# Side-chain changes in a minibinder against ribose 5-phosphate isomerase

The starting design is a helical minibinder of 64 residues that lays its first and third helices against a helical surface of ribose 5-phosphate isomerase from Clostridium. The target sequence used here may represent a single domain of the enzyme.

Target: MIDRYYKIIELLCTYYDIDINQSKDFLRSRENKYMFLLLMKKYDCVKKEELMNILKAKSSRSINYNVKKAEEKFLINKEFRDKYLYVEEEIEKML

Starting design: SDEEDNKIMERAKELVAEYSSNLSPEAQAAVARFYRALADYMNGKGASASEVFDELRKFLRATR

Backbone model:
Amino acid sequence: MIDRYYKIIELLCTYYDIDINQSKDFLRSRENKYMFLLLMKKYDCVKKEELMNILKAKSSRSINYNVKKAEEKFLINKEFRDKYLYVEEEIEKML
Amino acid sequence: SDEEDNKIMERAKELVAEYSSNLSPEAQAAVARFYRALADYMNGKGASASEVFDELRKFLRATR
Repeated sequence: MIDRYYKIIELLCTYYDIDINQSKDFLRSRENKYMFLLLMKKYDCVKKEELMNILKAKSSRSINYNVKKAEEKFLINKEFRDKYLYVEEEIEKML
Repeated sequence: SDEEDNKIMERAKELVAEYSSNLSPEAQAAVARFYRALADYMNGKGASASEVFDELRKFLRATR
């Protein structure tokens, strides 16, 4: 499970052409945070408490709010939707 | 909230309708599962919003 988390992070860094050591800066972007949240929800590879630490969230309610915003973006924005579906497909290949 | 969740589900239905022409047999099966999950969610029969979203994603992959 923790191994799955790191594989997903590695794939995200590769997809977005980001140094894995700078993955914290990746999550400062709203789109990137939304992508990350959708993947974490789908694959359930990180406990909610750890997710709060990673995102510097003050509460689980904040996480829930941002997950709903990410879902809304997925439904509305075709470009974001296509990116998510591509990344999800790549993850499914490595599982 | 329930009202916000319902708006999200209405948009999900709109997206499914956008992709629902010339469906392969696999995609036809997937859309049926989506509507079943959505109906169960809307009628309080135990389906979660997450389950509806999972079926939506499976349908969209089947149409690609």

From the binder's first helix, I8 and R11 rest against target L75, L15 meets target R81, and D5 forms a salt bridge with target K68. From the third helix, F53 lies against target E71 and L75, L60 against target F74, and R57 against target F74 and Y84. Binder R57 and R61 both pair with target E88, although R57 also sits near the like charge of target K42. The binder's terminal R64 touches target L85.

All structures and outcomes described here come from a structural model, and they are plausible predictions that no measurement has verified.

## A17K

Replacing A17 in the binder's first helix with lysine is predicted to be harmless but no improvement. Neither residue keeps up any contact with the target, which probably explains the indifference. The starting design remains the best so far.

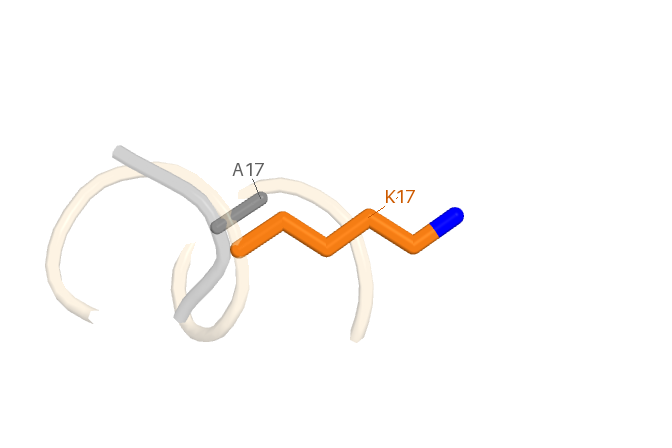
The A17K site, with the old side chain in gray and the new one in orange; target residues, blue in other close-ups, are too distant to be drawn. Each close-up shows one of several predicted models, with close polar atoms joined by dashes; only those that persist from model to model count as bonds in the text.

## F53Q

The change F53Q, in the third helix, is disfavored by the calculation and is not kept. The phenylalanine lies against target E71 and L75, and a polar amide is plausibly a poor substitute for its broad nonpolar face. The variant cannot be placed reliably on the target, however, so the glutamine's contacts are unknown and this explanation is tentative.

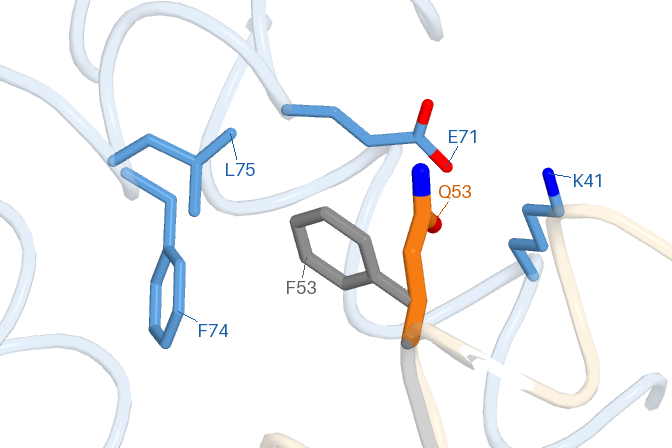
F53Q laid onto the earlier design's pose, with target K41, E71, F74 and L75.

## A49Y

A tyrosine in place of A49, also in the third helix, is expected to help. Alanine makes no lasting contact, whereas tyrosine both leans on target E71 and forms a hydrogen bond with it. The larger side chain seems to extend the interface to a position that was previously unused. A49Y is carried forward.

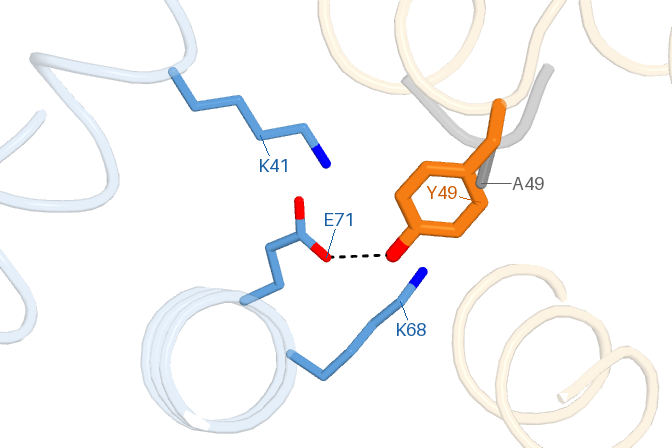
A49Y with target K41, K68 and E71.

## T63V

The calculation favors T63V, near the end of the third helix. The change swaps a hydroxyl for a methyl group, but neither side chain engages the target steadily, so direct contacts do not explain the gain. Neighboring binder R64 shifts its salt bridge from target D82 to target E89, which may reflect an adjustment of the chain end. The best design so far is now A49Y+T63V.

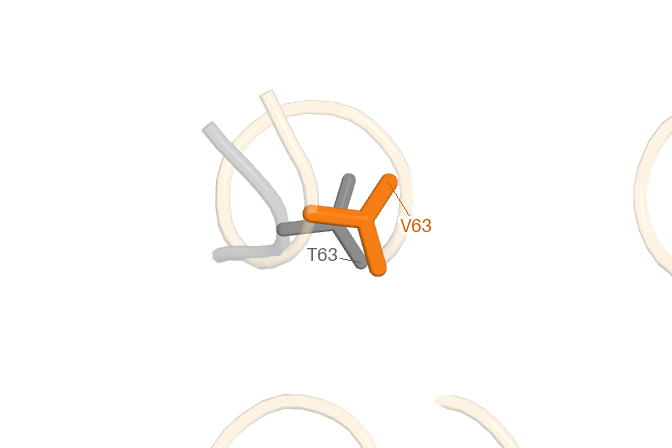
The T63V site, with no target residue near enough to be drawn.

## D5E

Lengthening D5 to glutamate in the first helix is predicted to be neutral. The salt bridge with target K68 survives, and the longer side chain also lies along that lysine. Binder A12 gains contact with target L75, and binder Y49 with target K68, but these additions bring no clear advantage. D5 is retained.

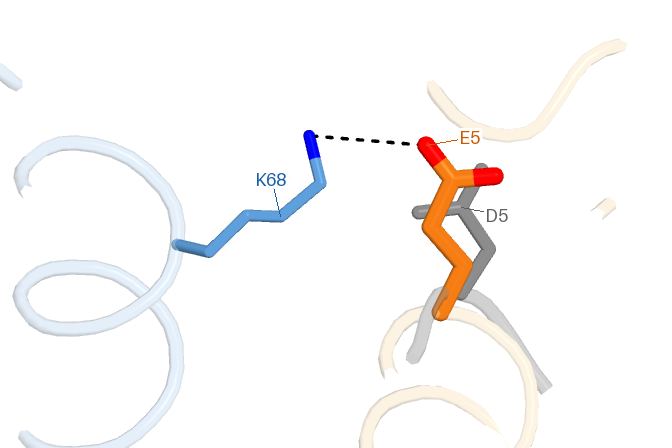
D5E beside target K68.

## R64V

At the binder's terminus, R64V is predicted to be very harmful. Arginine reaches target E89 to form a salt bridge, while valine finds no stable partner. Far from the change, binder I8 loses contact with target K68 and binder Y49 loses its hydrogen bond to target E71. The cost may therefore involve the seating of the whole binder and cannot be assigned to the salt bridge alone. R64 stays.

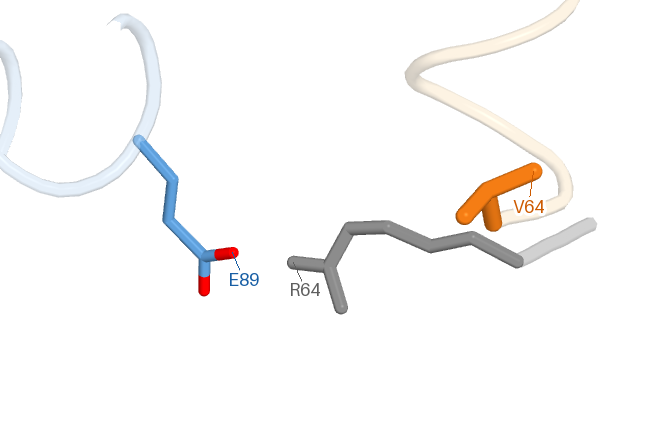
R64V with target E89.

## S50D

Introducing aspartate at S50 in the third helix is predicted to be helpful. Serine only grazes target K41, but aspartate forms a salt bridge with it, and binder D54 gains another with target K42. Pairing with these adjacent lysines appears to outweigh both the new carboxylate's proximity to target E71 and the loss of contact between binder I8 and target K68. The best design so far becomes A49Y+S50D+T63V.

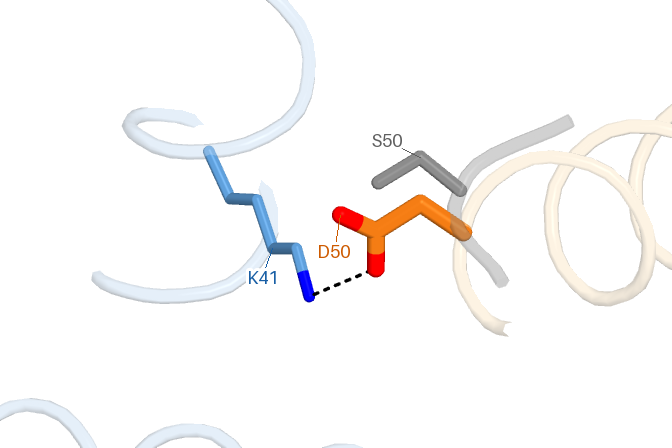
S50D beside target K41.

## L15V

Shortening L15 to valine in the first helix is expected to hurt. Leucine spans target L75 and R81 in the best design so far, while valine reaches only L75. A new contact between binder L56 and target L75 does not compensate. The shorter reach is a likely cause, perhaps together with valine's lower helix propensity, and leucine is kept.

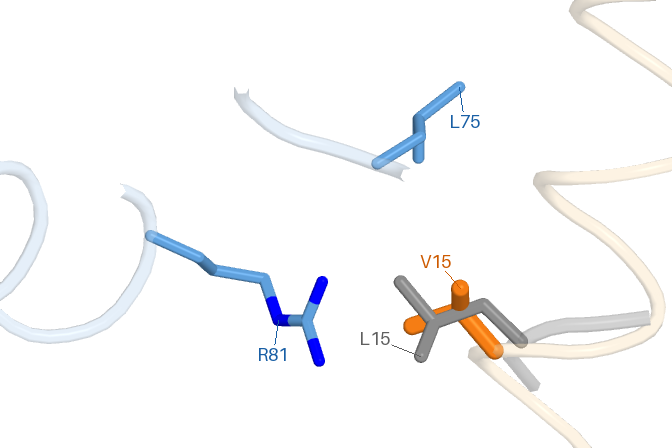
L15V with target L75 and R81.

## D50L

D50L is strongly disfavored by the calculation and is set aside. Leucine still lies against target K41 but cannot pair with its charge. The change also removes the acid near target E71, while elsewhere binder E4 moves away from target E72 and binder R64 loses contact with target L85. Taken with serine and aspartate, leucine suggests that this position benefits from negative charge more than from bulk.

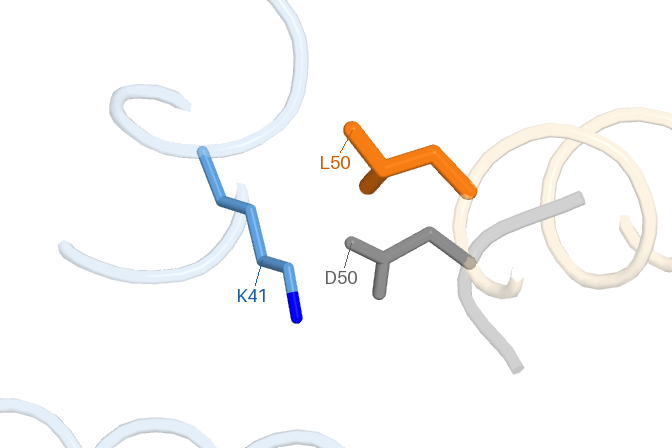
D50L beside target K41.

## E4R

Reversing the charge near the start of the first helix, with E4R, is expected to make little difference. Glutamate sits close to the like charge of target E72, whereas arginine forms a salt bridge with it and also touches target K68. The contacts look better without improving the outcome, possibly because an ion pair near a flexible helix end gains little over solvation by water. The change is not adopted.

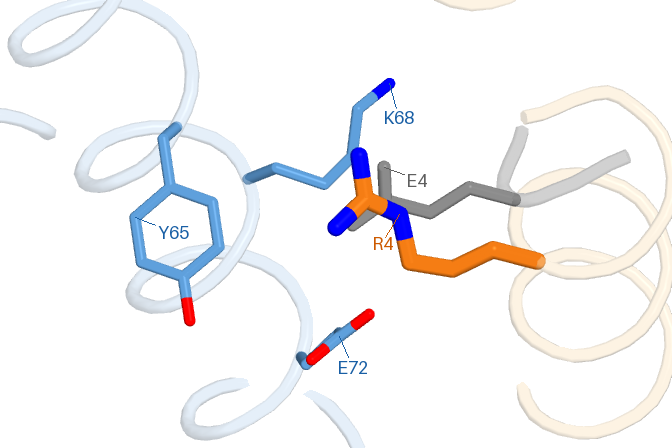
E4R with target Y65, K68 and E72.

## F53N

Asparagine in place of binder F53 is expected to hurt badly. In the best design so far, the phenyl ring nestles against target E71, F74 and L75, and asparagine retains only a glancing contact with E71. As may be true of glutamine, the amide seems unable to cover this largely nonpolar patch. F53 is retained.

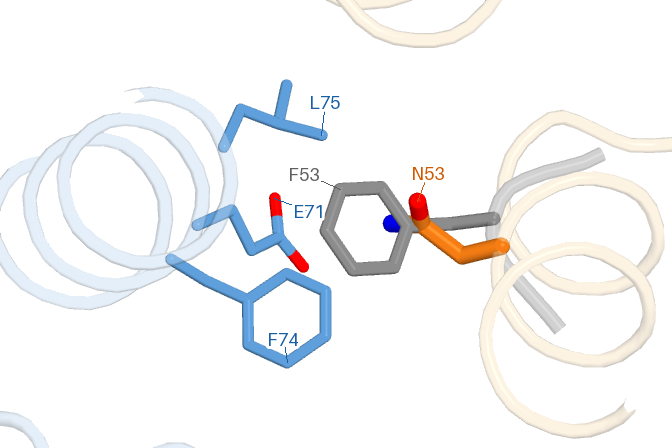
F53N with target E71, F74 and L75.

## Y49Q

The calculation disfavors Y49Q, so tyrosine stays. Glutamine can form hydrogen bonds, yet here it holds no steady contact, giving up both the bond to target E71 and the ring's contact with it. Among other shifts, binder I8 leaves target L75 and binder F53 leaves target F74, while binder R57 and L60 pick up target L85 and R81, respectively. Tyrosine may thus help to position the rest of the interface.

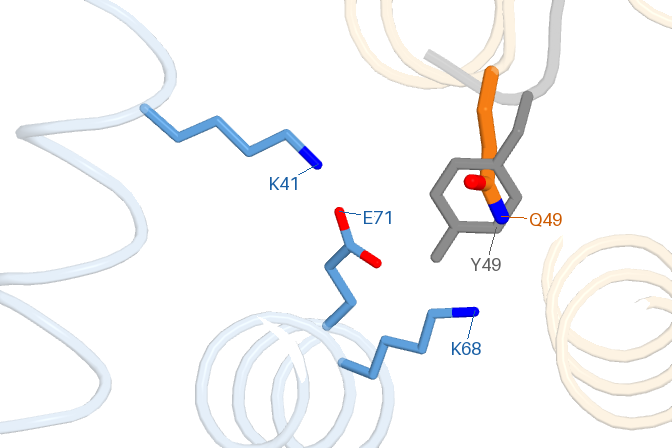
Y49Q with target K41, K68 and E71.

## Y49R

Y49R is predicted to be harmful. Arginine forms a salt bridge with target E71 and lies along target K68, replacing the tyrosine's hydrogen bond and ring contact with E71. Binder F53 again loses target F74, and binder E4 draws away from target E72. A polar link to E71 is apparently not enough, which suggests that the shape of the ring matters. The best design so far is unchanged.

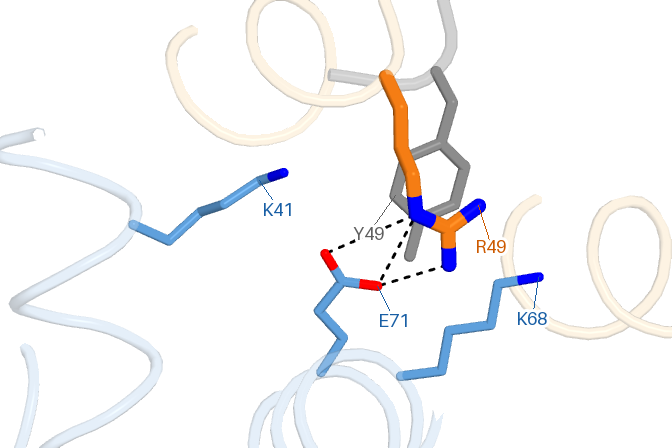
Y49R with target K41, K68 and E71.

## F53H

Histidine at binder position 53 is strongly disfavored by the calculation. Where phenylalanine contacts target E71, F74 and L75, histidine merely brushes L75. A smaller, more polar ring does not appear to suffice, and together with the amide variants it points to a need for a large hydrophobic surface. F53H is dropped.

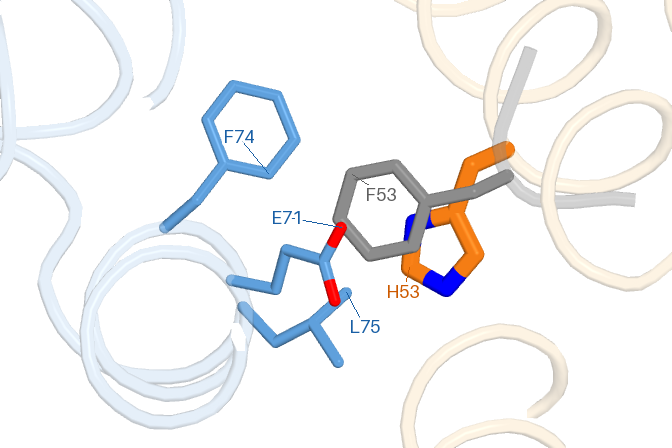
F53H with target E71, F74 and L75.

## L56I

Exchanging L56 for isoleucine in the third helix is predicted to be harmless, with no net gain. Leucine only skims target F74 and L75, while isoleucine sits more firmly against L75. Binder R57 gains contact with target K42 and E88, and binder L60 with target R81. However, binder I8 and R11 lose target L75, and binder D54 loses its salt bridge with target K42. These shifts may roughly cancel, and L56 is kept.

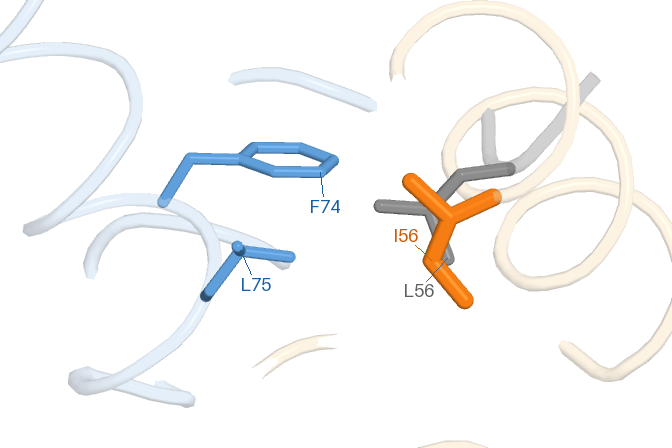
L56I with target F74 and L75.

## R57Y

R57Y, in the third helix, is expected to hurt. Tyrosine preserves the contacts with target F74 and Y84 and removes a positive charge near target K42, but it cannot form the salt bridge with target E88. Binder F53 also loses target F74, and binder D54 no longer pairs with target K42. Arginine, which is retained, probably suits the site because it can lie along aromatic rings while offering its charged tip to an acid.

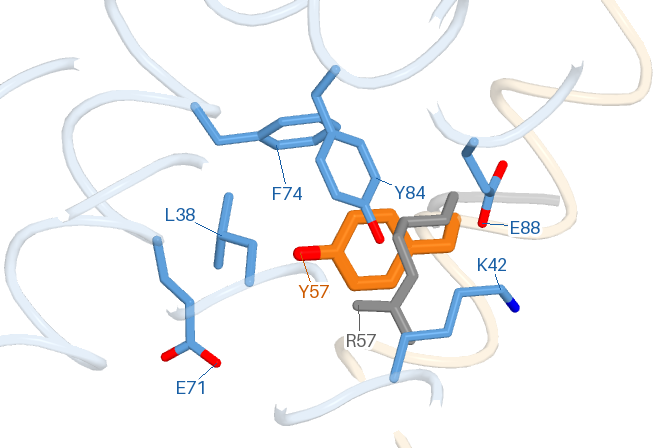
R57Y with target L38, K42, E71, F74, Y84 and E88.

## R64Q

The calculation neither favors nor disfavors R64Q. Arginine now touches target L85 and Y86 and pairs with target E89, whereas glutamine keeps only the contact with L85. The salt bridge therefore seems dispensable in this design. The penalty for valine, seen before S50D was added, may instead reflect a short, branched side chain that cannot stay on the target surface. R64 remains in place.

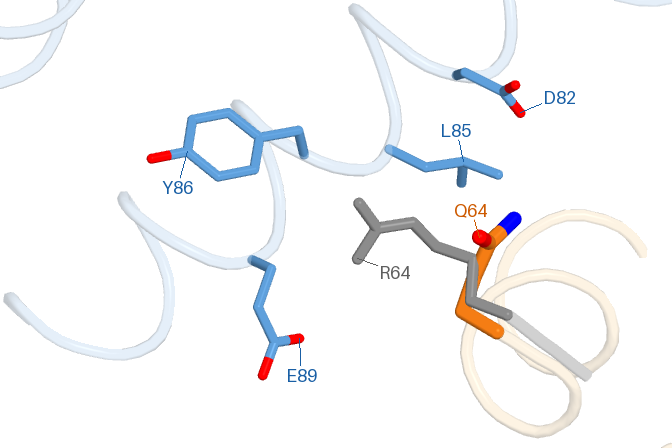
R64Q with target D82, L85, Y86 and E89.

## R61D

The charge reversal R61D in the third helix is predicted to be very harmful and is not kept. A salt bridge with target E88 gives way to a close approach of negative charges, the most likely source of the penalty. Binder D54 also loses its pairing with target K42, and binder R57 its contact with target Y84. A new hydrogen bond from binder R64 to the backbone of target L85 does not make up the difference.

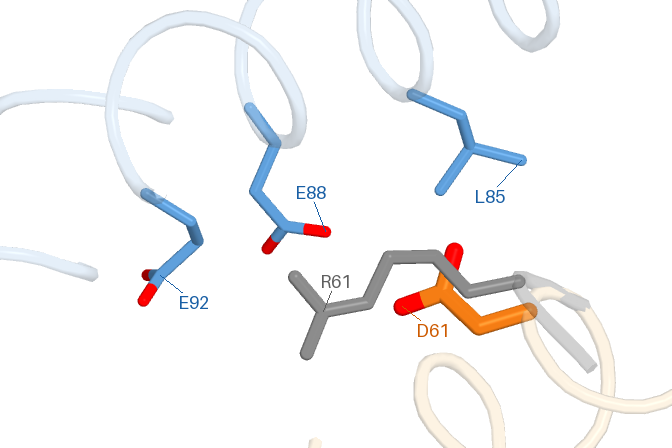
R61D with target L85, E88 and E92.

## Y49L

Leucine in place of binder Y49 is expected to hurt greatly, and tyrosine is retained. Leucine makes only marginal contact with target K68 and keeps none of the interactions with target E71. Binder R57 gains target L85, but as with glutamine and arginine, binder F53 loses target F74 and binder E4 moves away from target E72. Hydrophobic bulk alone seems unable to replace a flat ring bearing a hydrogen bond donor.

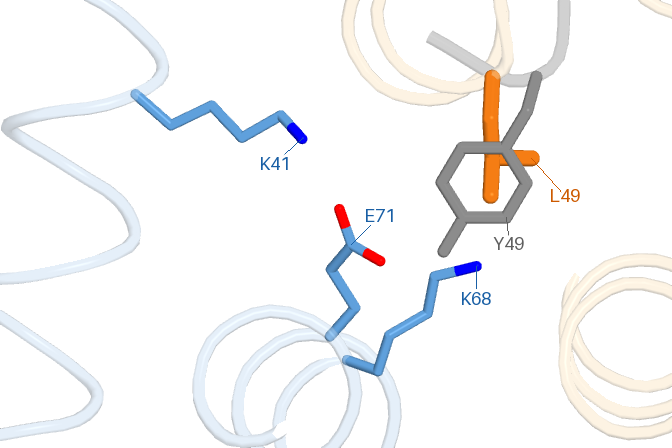
Y49L with target K41, K68 and E71.

## A49Y+S50D+T63V

The best design overall is A49Y+S50D+T63V. It is strongly favored by the calculation over the starting design, and its interface is predicted with confidence.

Final design: SDEEDNKIMERAKELVAEYSSNLSPEAQAAVARFYRALADYMNGKGASYDEVFDELRKFLRAVR

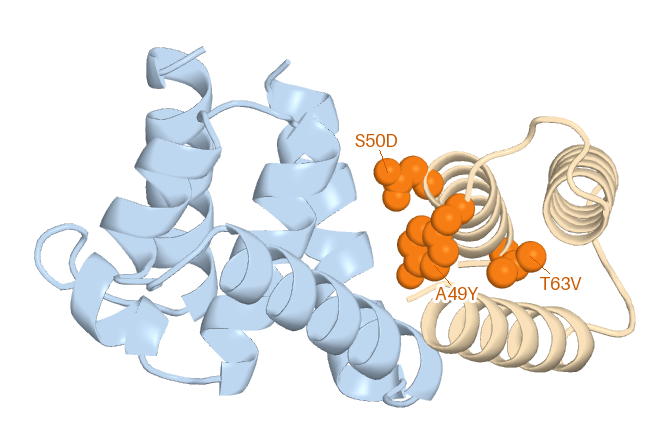
The final complex, with the target in pale blue, the binder in pale orange and the side chains changed by A49Y+S50D+T63V as orange spheres.

The predictions favor a binder that covers target F74 and L75 with sizable hydrophobic side chains. Binder F53 is central, supported by I8, L15 and L60, and leucine is preferred to the shorter valine at position 15. Beside this patch, tyrosine is the best of the residues examined at binder position 49, where it both rests on and hydrogen bonds to target E71. Valine is favored at binder position 63, although no direct contact explains why.

Around this center, the predictions favor complementary charge along the third helix: acids at binder positions 50 and 54 facing target K41 and K42, and arginines at 57 and 61 facing target E88. There is latitude at binder positions 4, 5, 17 and 56, and either arginine or glutamine serves at 64. The changes to avoid, because they are expected to weaken binding, are smaller polar residues at 53, loss of the tyrosine at 49, removal or reversal of charge at 50, 57 or 61, and valine at 15 or 64.